# Mutating a nanobody against an ACT domain

The surface this nanobody covers on its target, an ACT domain-containing protein from Burkholderiales, takes in the edge of a β-sheet, the helix beside it and the adjoining loops. It offers backbone groups for hydrogen bonding and a mixture of hydrophobic, polar and charged side chains.

Target sequence: APERVLQTTWSADVLGGRGASVYPVDLMIEATDRQGLLRDISEVFAREKINVVGVKTQSRRTAAFMQFTVEVSNSAQVQRACTLLGEVSGVVRAGRKA

Starting nanobody (VHH, 124 residues): EVQLVESGGGLVQPGGSLRLSCAASGRLSTIIAMGWYRQAPGKGRELVAGIVVIGGRTGYADSVKGRFTISRDNAKNTLYLQMNSLRPEDTAVYYCAFSKEFLTGGGSFEAEYWGQGTLVTVSS

In silico complex, binder last:
């Protein structure tokens, strides 16, 4: 419904990154759904100083599928983030969306 | 599936306070945003306050800034709305709402799960 739309801008500036030219990248995460999954994933982004500007999540049976839109400075940052995300308990797959 | 149950509504005099609670159960692991909406008689439902799981950021409607505070207790899976300095125009049914997505920069916040509502009446 139209009245359900939040017009408040939600800043996702986790660590206040500055001076860097950044661009948006979509990451896809497939995981075994569990309590605390999003907290553990968000801690990776916070530690790596990656700003999260969008999230879509879906669950299906015992799996969770998540698309994170993040701002990064280079491909090495993306690669390191995906490696760390793959180490989160329950994560089956983490990578850049096409 | 997510179930939401609001409580804490009632009759209060202008200037008074109420604390609304929203107990959540079910599959909460993919919930990314939470909020309180209200609907006054004959009016549309409007967002009052929201909180995003990633980063913990909050947002408020201009009409309630400084008077209302949204918060959550993760251990109890409960969302709260502390309402202070209540005014007659705050009279409404208040709904708890949860969502599996959010977008910044003016994007939409589409709640997928709703409670049944709790009535708040502010009157002398």
């Amino acid at each position: 419904a139209p009245e359900r739309v939040l017009q408040t801008t939600w800043s996702a500036d986790v660590l206040g990154g500055r001076g860097a030219s950044v661009y948006p990248v979509d990451l896809m995460i497939e995981a075994t759904d569990r309590q605390g999954l999003l907290r553990d994933i968000s801690e990776v982004f916070a530690r790596e100083k990656i700003n999260v500007v969008g999230v879509k999540t879906q669950s299906r049976r015992t799996a969770a599928f998540m698309q994170f839109t993040v701002e990064v400075s280079n491909s090495a940052q993306v690669q390191r983030a995906c490696t760390l995300l793959g180490e989160v308990s329950g994560v089956v797959r983490a990578g850049r969306k096409a | 599936e997510v179930q939401l149950v609001e409580s804490g509504g009632g009759l209060v005099q202008p200037g008074g306070s109420l604390r609304l609670s929203c107990a959540a159960s079910g599959r909460l692991s993919t919930i990314i945003a939470m909020g309180w909406y209200r609907q006054a008689p004959g009016k549309g439902r409007e967002l009052v306050a929201g909180i995003v799981v990633i980063g913990g950021r909050t947002g408020y409607a201009d009409s309630v800034k400084g008077r209302f505070t949204i918060s959550r207790d993760n251990a109890k899976n409960t969302l709260y709305l502390q309402m202070n300095s209540l005014r007659p125009e705050d009279t409404a049914v208040y709904y708890c709402a949860f969502s599996k997505e959010f977008l910044t920069g003016g994007g939409s916040f589409e709640a997928e799960y709703w409670g049944q509502g709790t009535l708040v009446t502010v009157s002398s």

Residues are numbered sequentially along each chain, not by an antibody scheme. All structures and binding outcomes here come from computation, and none has been measured. Each step mutates the running best and is compared with it.

## Step 1: I51->K

With I51->K in CDR2, predicted affinity is essentially unchanged. The starting design has no reliable placement on the target, so there are no earlier contacts to compare, and the new lysine only grazes target W10. The mutation is dropped.

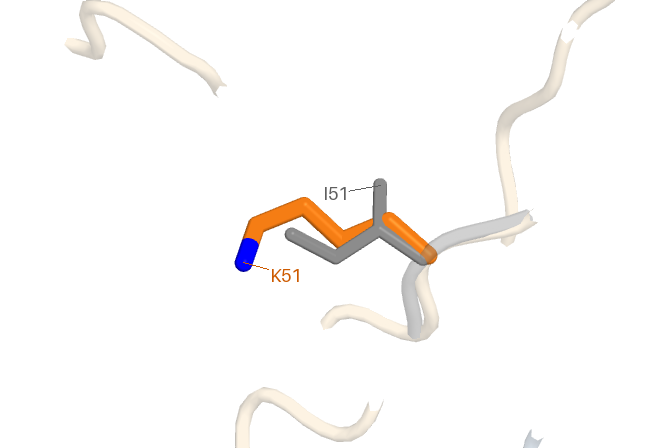
I51->K, with the old binder overlaid on the new pose, the old side chain gray, the new one orange and no target residue (blue in later close-ups) near enough to draw. These views use one predicted model apiece and draw its polar contacts as dashes; the text counts only contacts that most of the models share.

## Step 2: I32->M

The CDR1 mutation I32->M underperforms in silico. Neither the isoleucine nor the longer, more flexible methionine gives a trustworthy pose, so contacts cannot explain the loss. The starting design remains the running best.

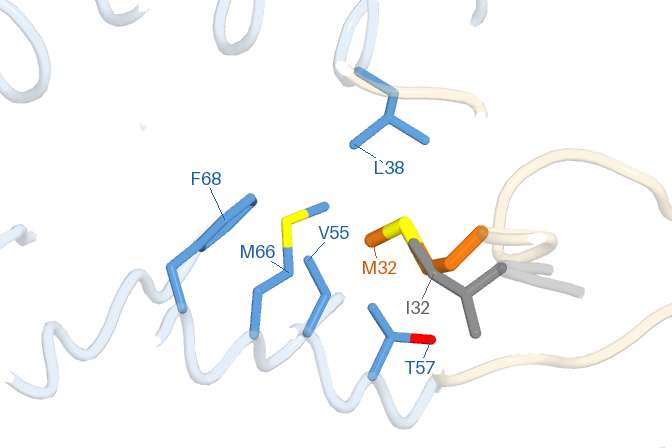
I32->M with target L38, V55, T57, M66 and F68.

## Step 3: T30->L

Predicted affinity rises with T30->L, also in CDR1. Where the placement was uncertain, the leucine now packs against target D33, T57, S59 and A64, and its backbone hydrogen-bonds to target T57. A larger nonpolar side chain probably helps seat the loop among these small residues. This becomes the running best.

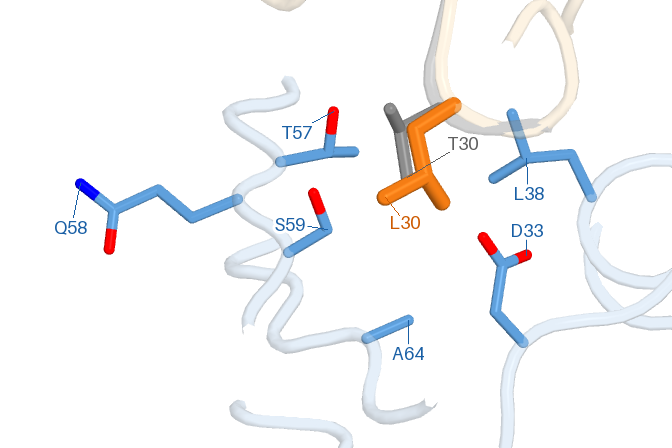
T30->L with target D33, T57, S59 and A64.

## Step 4: F102->W

F102->W, in CDR3, outperforms the running best in silico and is kept. The phenylalanine offers only a main-chain hydrogen bond with target V55. Tryptophan retains it and also lies against target W10, V52, V53 and G54, so the larger ring likely buries more of the strand edge. Binder R57 gains a hydrogen bond to the backbone of target V52, and binder T104 now packs on target V53.

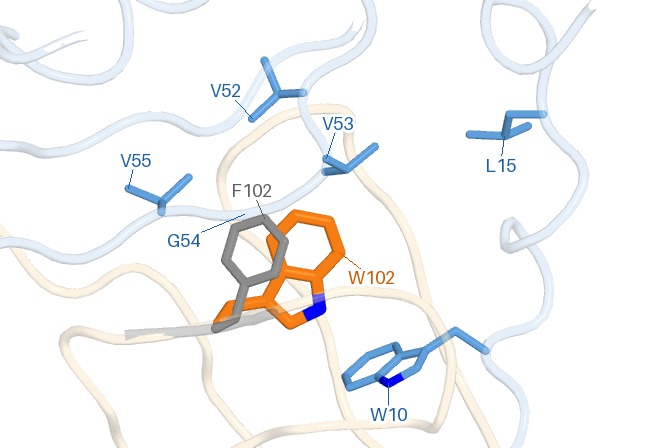
F102->W with target W10 and V52 through V55.

## Step 5: I31->T + I51->Y + G105->E

Predicted affinity falls with I31->T + I51->Y + G105->E, and the set is discarded. Binder position 31 skims target L38 before and after, position 51 gives up its faint touch on target W10, and position 105 has no lasting contact either way. Binder K100 stops packing on target T57, but these small changes do not single out a cause.

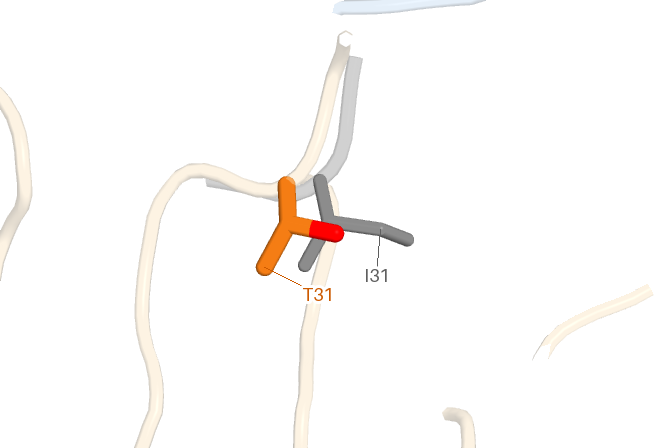
I31->T, with no target residue close enough to draw.

## Step 6: L103->R

L103->R raises predicted affinity and is carried forward. The CDR3 leucine merely brushes target V53 and G54, whereas arginine packs on G54 and hydrogen-bonds to target T69. Its reach and polar tip seem to suit this part of the sheet, even though binder K100 loses its packing on target T57.

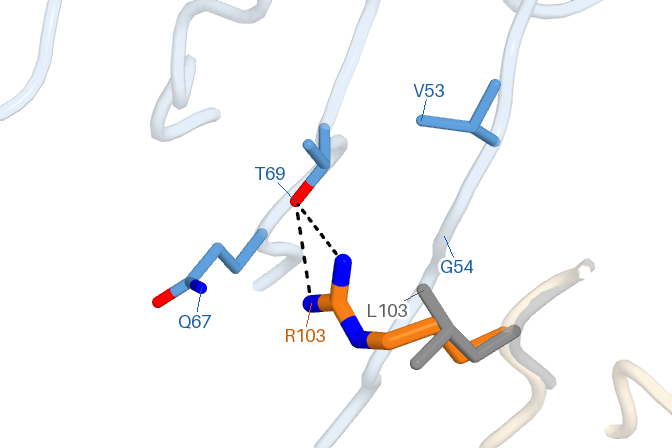
L103->R with target V53, G54, Q67 and T69.

## Step 7: I32->F

With I32->F, predicted affinity falls sharply. The isoleucine sits against target L38, V55 and T57, and the ring extends this to M66 and F68. But the pose moves: although binder V53, I54 and W102 gain packing, binder L30 and K100 lose backbone hydrogen bonds to target T57, and W102 leaves target W10. The ring probably takes more room than this arrangement allows, so isoleucine stays.

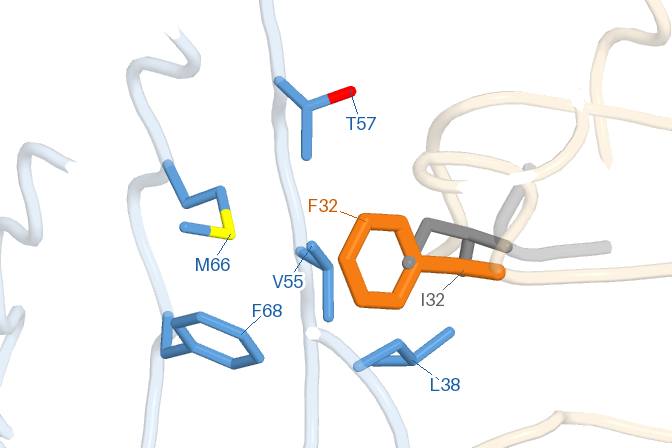
I32->F with target L38, V55, T57, M66 and F68.

## Step 8: G59->L

G59->L, in CDR2, performs about as well in silico as the running best. The glycine lightly touches target T8, T9 and W10; leucine packs on W10, and binder W102 adds packing on target V55. These extra contacts bring no clear benefit, and the mutation is not adopted here.

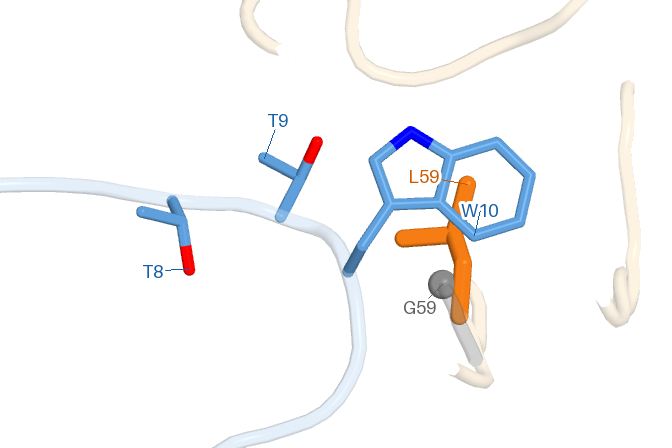
G59->L with target T8, T9 and W10.

## Step 9: S29->N + I31->W + T104->E

The combination S29->N + I31->W + T104->E underperforms in silico and is set aside. Binder N29 keeps the hydrogen bond to target D33 and adds packing on R34, while W31 is as marginal to target L38 as the isoleucine. Binder E104 preserves the contacts with target V53 and reaches A12. Despite further packing gains, binder R27 loses its hydrogen bond to the backbone of target R61, which may contribute, though no single mutation can be blamed.

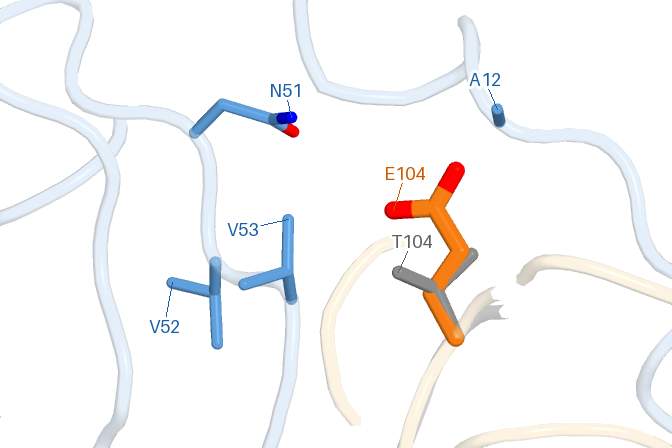
T104->E with target A12, N51, V52 and V53.

## Step 10: R27->A + W102->F + S108->F

R27->A + W102->F + S108->F brings a large fall in predicted affinity and is rejected. Alanine removes binder R27's salt bridge with target D33 and its hydrogen bond to the R61 backbone. Binder F102 holds only the main-chain bond to target V55, R103 comes off target G54, and position 108 remains peripheral. Step 4 suggests that losing the tryptophan matters; the arginine's share is not isolated.

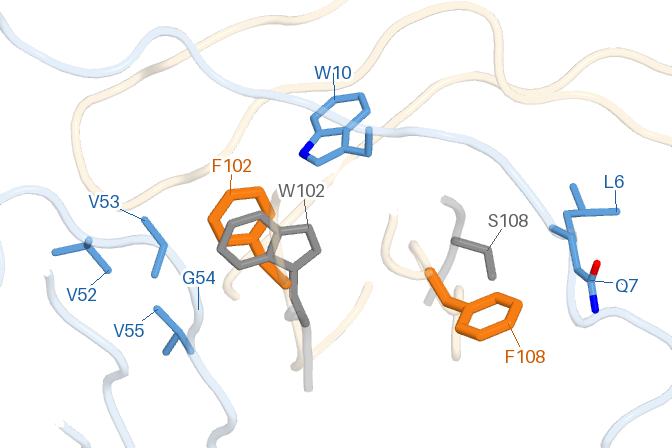
W102->F and S108->F with target L6, Q7, W10 and V52 through V55.

## Step 11: G107->T

Predicted affinity holds steady with G107->T. This CDR3 glycine grazes target L6, Q7 and T8, and threonine does no more than graze Q7 and T8. The position appears to lie at the rim of the interface, and the running best stands.

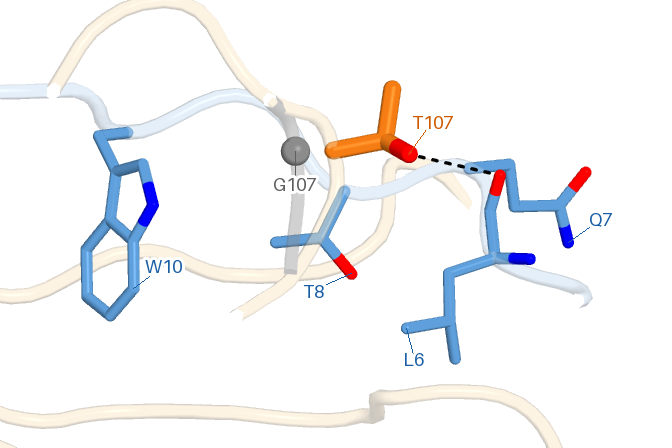
G107->T with target L6, Q7, T8 and W10.

## Step 12: G55->E + G59->L + T104->N

G55->E + G59->L + T104->N outperforms the running best in silico, and all three are kept. Binder position 55 goes from brushing target S42 to packing on A46 in the helix. Binder L59 has no stable contact this time, and N104 keeps the threonine's packing and main-chain bond with target V53.

Packing also changes nearby. Binder V53, I54 and K100 settle on target L38, V55 and T57 respectively, while binder I32 leaves target T57 and binder I54 leaves target S42 and F68. G59->L alone was neutral, but the credit cannot be divided further.

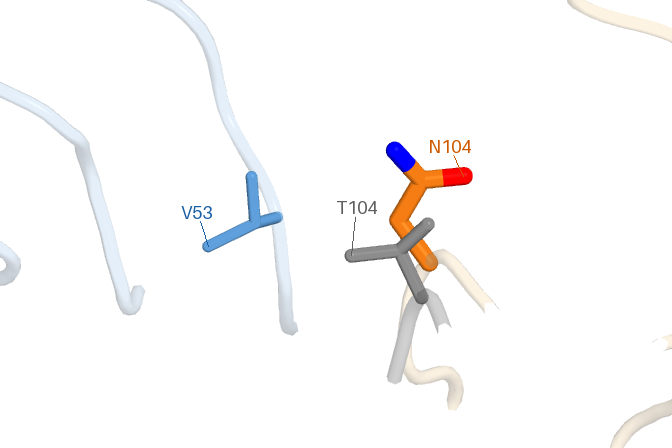
T104->N with target V53.

## Step 13: R57->H

R57->H lowers predicted affinity. The CDR2 arginine hydrogen-bonds to target N51 and the backbone of V52, while histidine, presumably too short, makes no persistent contact. The pose shifts, taking binder L30 off target Q58, binder V53 off target L38, and binder I54 from target V55 to S42. Arginine is retained.

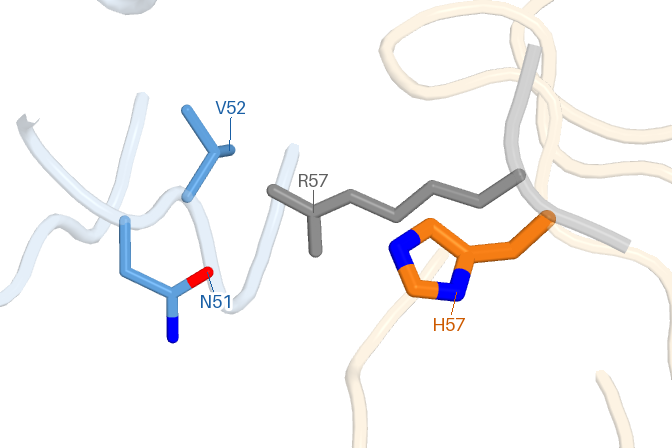
R57->H with target N51 and V52.

## Step 14: S29->N

Tried alone, S29->N leaves predicted affinity about where it was. Both side chains hydrogen-bond to target D33; asparagine adds packing on target R34, while binder I32 loses its packing on target L38. Either small polar residue seems adequate, and serine stays.

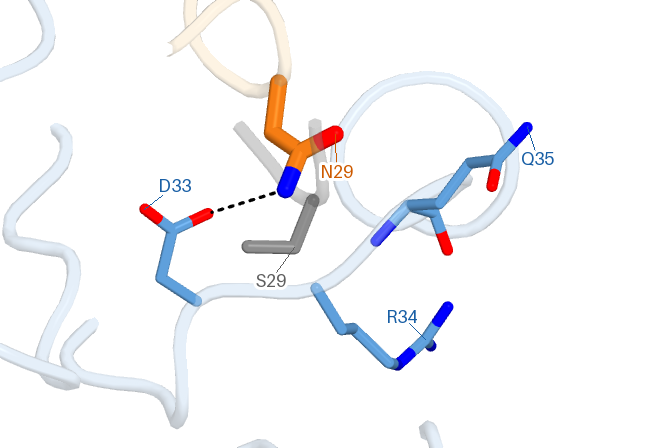
S29->N with target D33, R34 and Q35.

## Step 15: I54->A

Predicted affinity drops steeply with I54->A, which is discarded. The CDR2 isoleucine packs on target V52 and V55, but alanine manages only a glancing contact with target S42. Binder V53 and W102 also lose packing, on target L38 and V55 respectively. The isoleucine likely fills hydrophobic space between helix and strand and supports its neighbours.

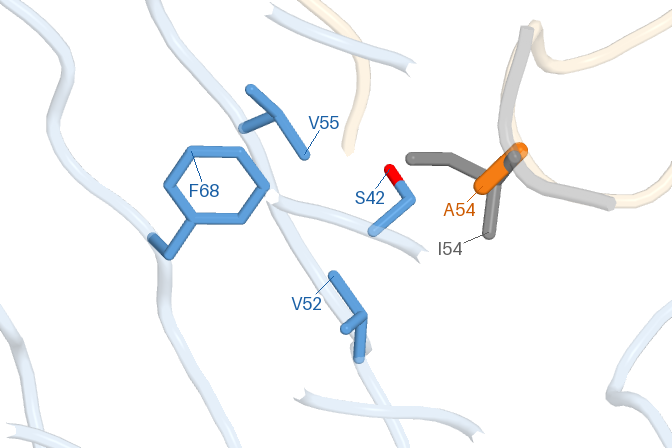
I54->A with target S42, V52, V55 and F68.

## Step 16: L30->S

L30->S underperforms in silico and is not kept. Serine preserves the backbone hydrogen bond to target T57 and adds one to S59, but gives up leucine's packing on target D33, T57, Q58, S59 and A64. Binder I32 and K100 lose packing too. The new bond apparently cannot repay the lost burial.

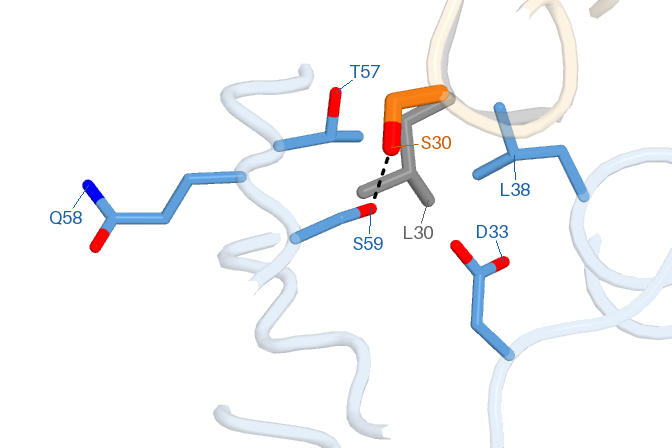
L30->S with target D33, T57, Q58 and S59, the old binder overlaid on the new pose.

## Step 17: E101->D + W102->L + R103->V

With E101->D + W102->L + R103->V, predicted affinity falls a long way. Binder position 101 trades packing on target K56 for a hydrogen bond to the T57 backbone. Binder L102 holds target V55 but no longer covers V52 through G54, and V103 cannot hydrogen-bond to target T69. The pose moves, and binder L30 loses its backbone bond to target T57. Shortening all three side chains plausibly loosens CDR3, though their shares are unknown; none is kept.

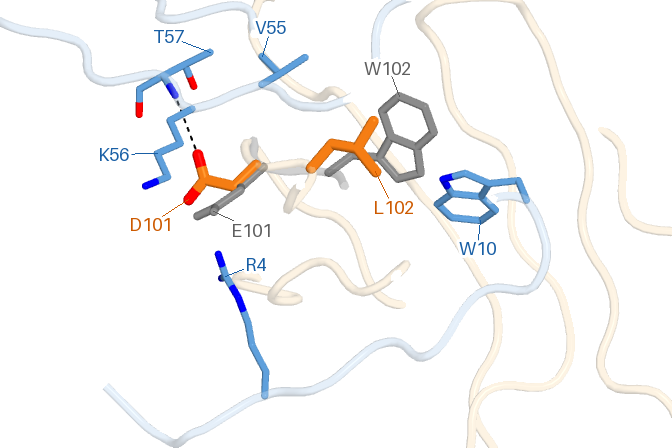
W102->L and E101->D with target W10, V55, K56 and T57, the old binder overlaid on the new pose.

## Step 18: L30->N

L30->N also underperforms in silico, so leucine stays. Like serine, asparagine hydrogen-bonds to target S59 and keeps the backbone bond to T57 while losing leucine's packing, and binder I32, K100 and W102 shed contacts. Because asparagine is close to leucine in size, the site seems to need nonpolar character as well as bulk.

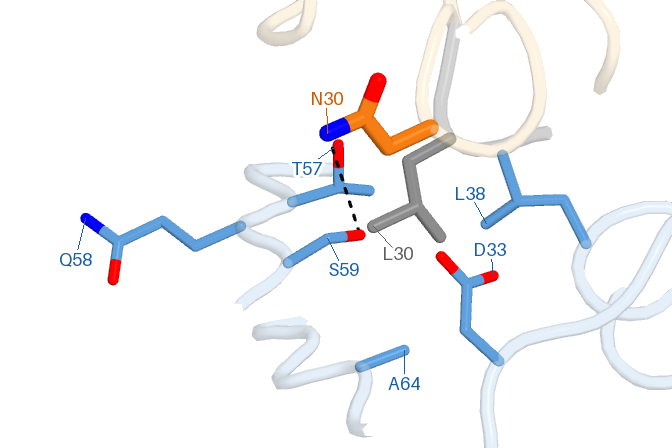
L30->N with target D33, T57, Q58, S59 and A64.

## Step 19: E55->Q

E55->Q makes no appreciable difference to predicted affinity and is not adopted. Instead of packing on target A46, glutamine packs on target V52 and hydrogen-bonds to the I50 and V52 backbones, while its own backbone bonds to target S42. Binder I32 and I54 gain some packing, but V53, I54 and W102 lose other contacts. The changes may cancel, and the negative charge appears dispensable.

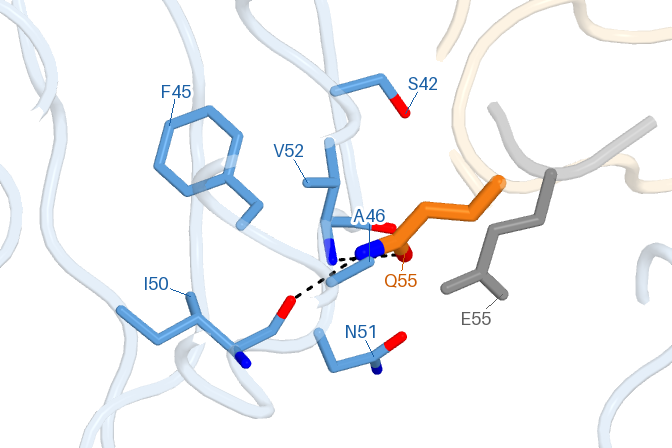
E55->Q with target S42, A46, I50 and V52, the old binder overlaid on the new pose.

## The final design and what this target wants

The overall best is the design from step 12, carrying T30->L + G55->E + G59->L + F102->W + L103->R + T104->N. Its predicted affinity is far above that of the start, and its interface is modelled with confidence.

Final sequence: EVQLVESGGGLVQPGGSLRLSCAASGRLSLIIAMGWYRQAPGKGRELVAGIVVIEGRTLYADSVKGRFTISRDNAKNTLYLQMNSLRPEDTAVYYCAFSKEWRNGGGSFEAEYWGQGTLVTVSS

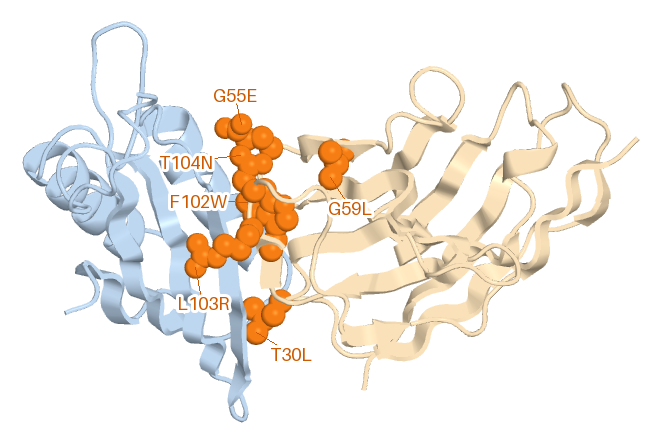
The final complex, with the target pale blue, the binder pale orange and side chains that differ from the start as orange spheres.

The predictions favor a binder that pairs with the target's exposed strand, through the backbones of binder K100, W102 and N104 against target T57, V55 and V53. Around this pairing they favor well-fitted hydrophobic side chains: leucine at binder position 30, isoleucine at 32 and 54, and tryptophan at 102.

Toward the margins, they favor long polar side chains, with binder R57 reaching target N51 and V52 and binder R103 reaching target T69. Binder R27 and S29 both engage target D33, though R27 is never tested alone. Binder positions 29, 55, 59 and 107 tolerate the single substitutions tried.

The changes to avoid, as modelled, are a polar residue at binder position 30, methionine or phenylalanine at 32, and a smaller side chain at 54, 57 or 102. Added contacts are not enough in themselves, especially when they come at the expense of the backbone hydrogen bonds to the target's strand.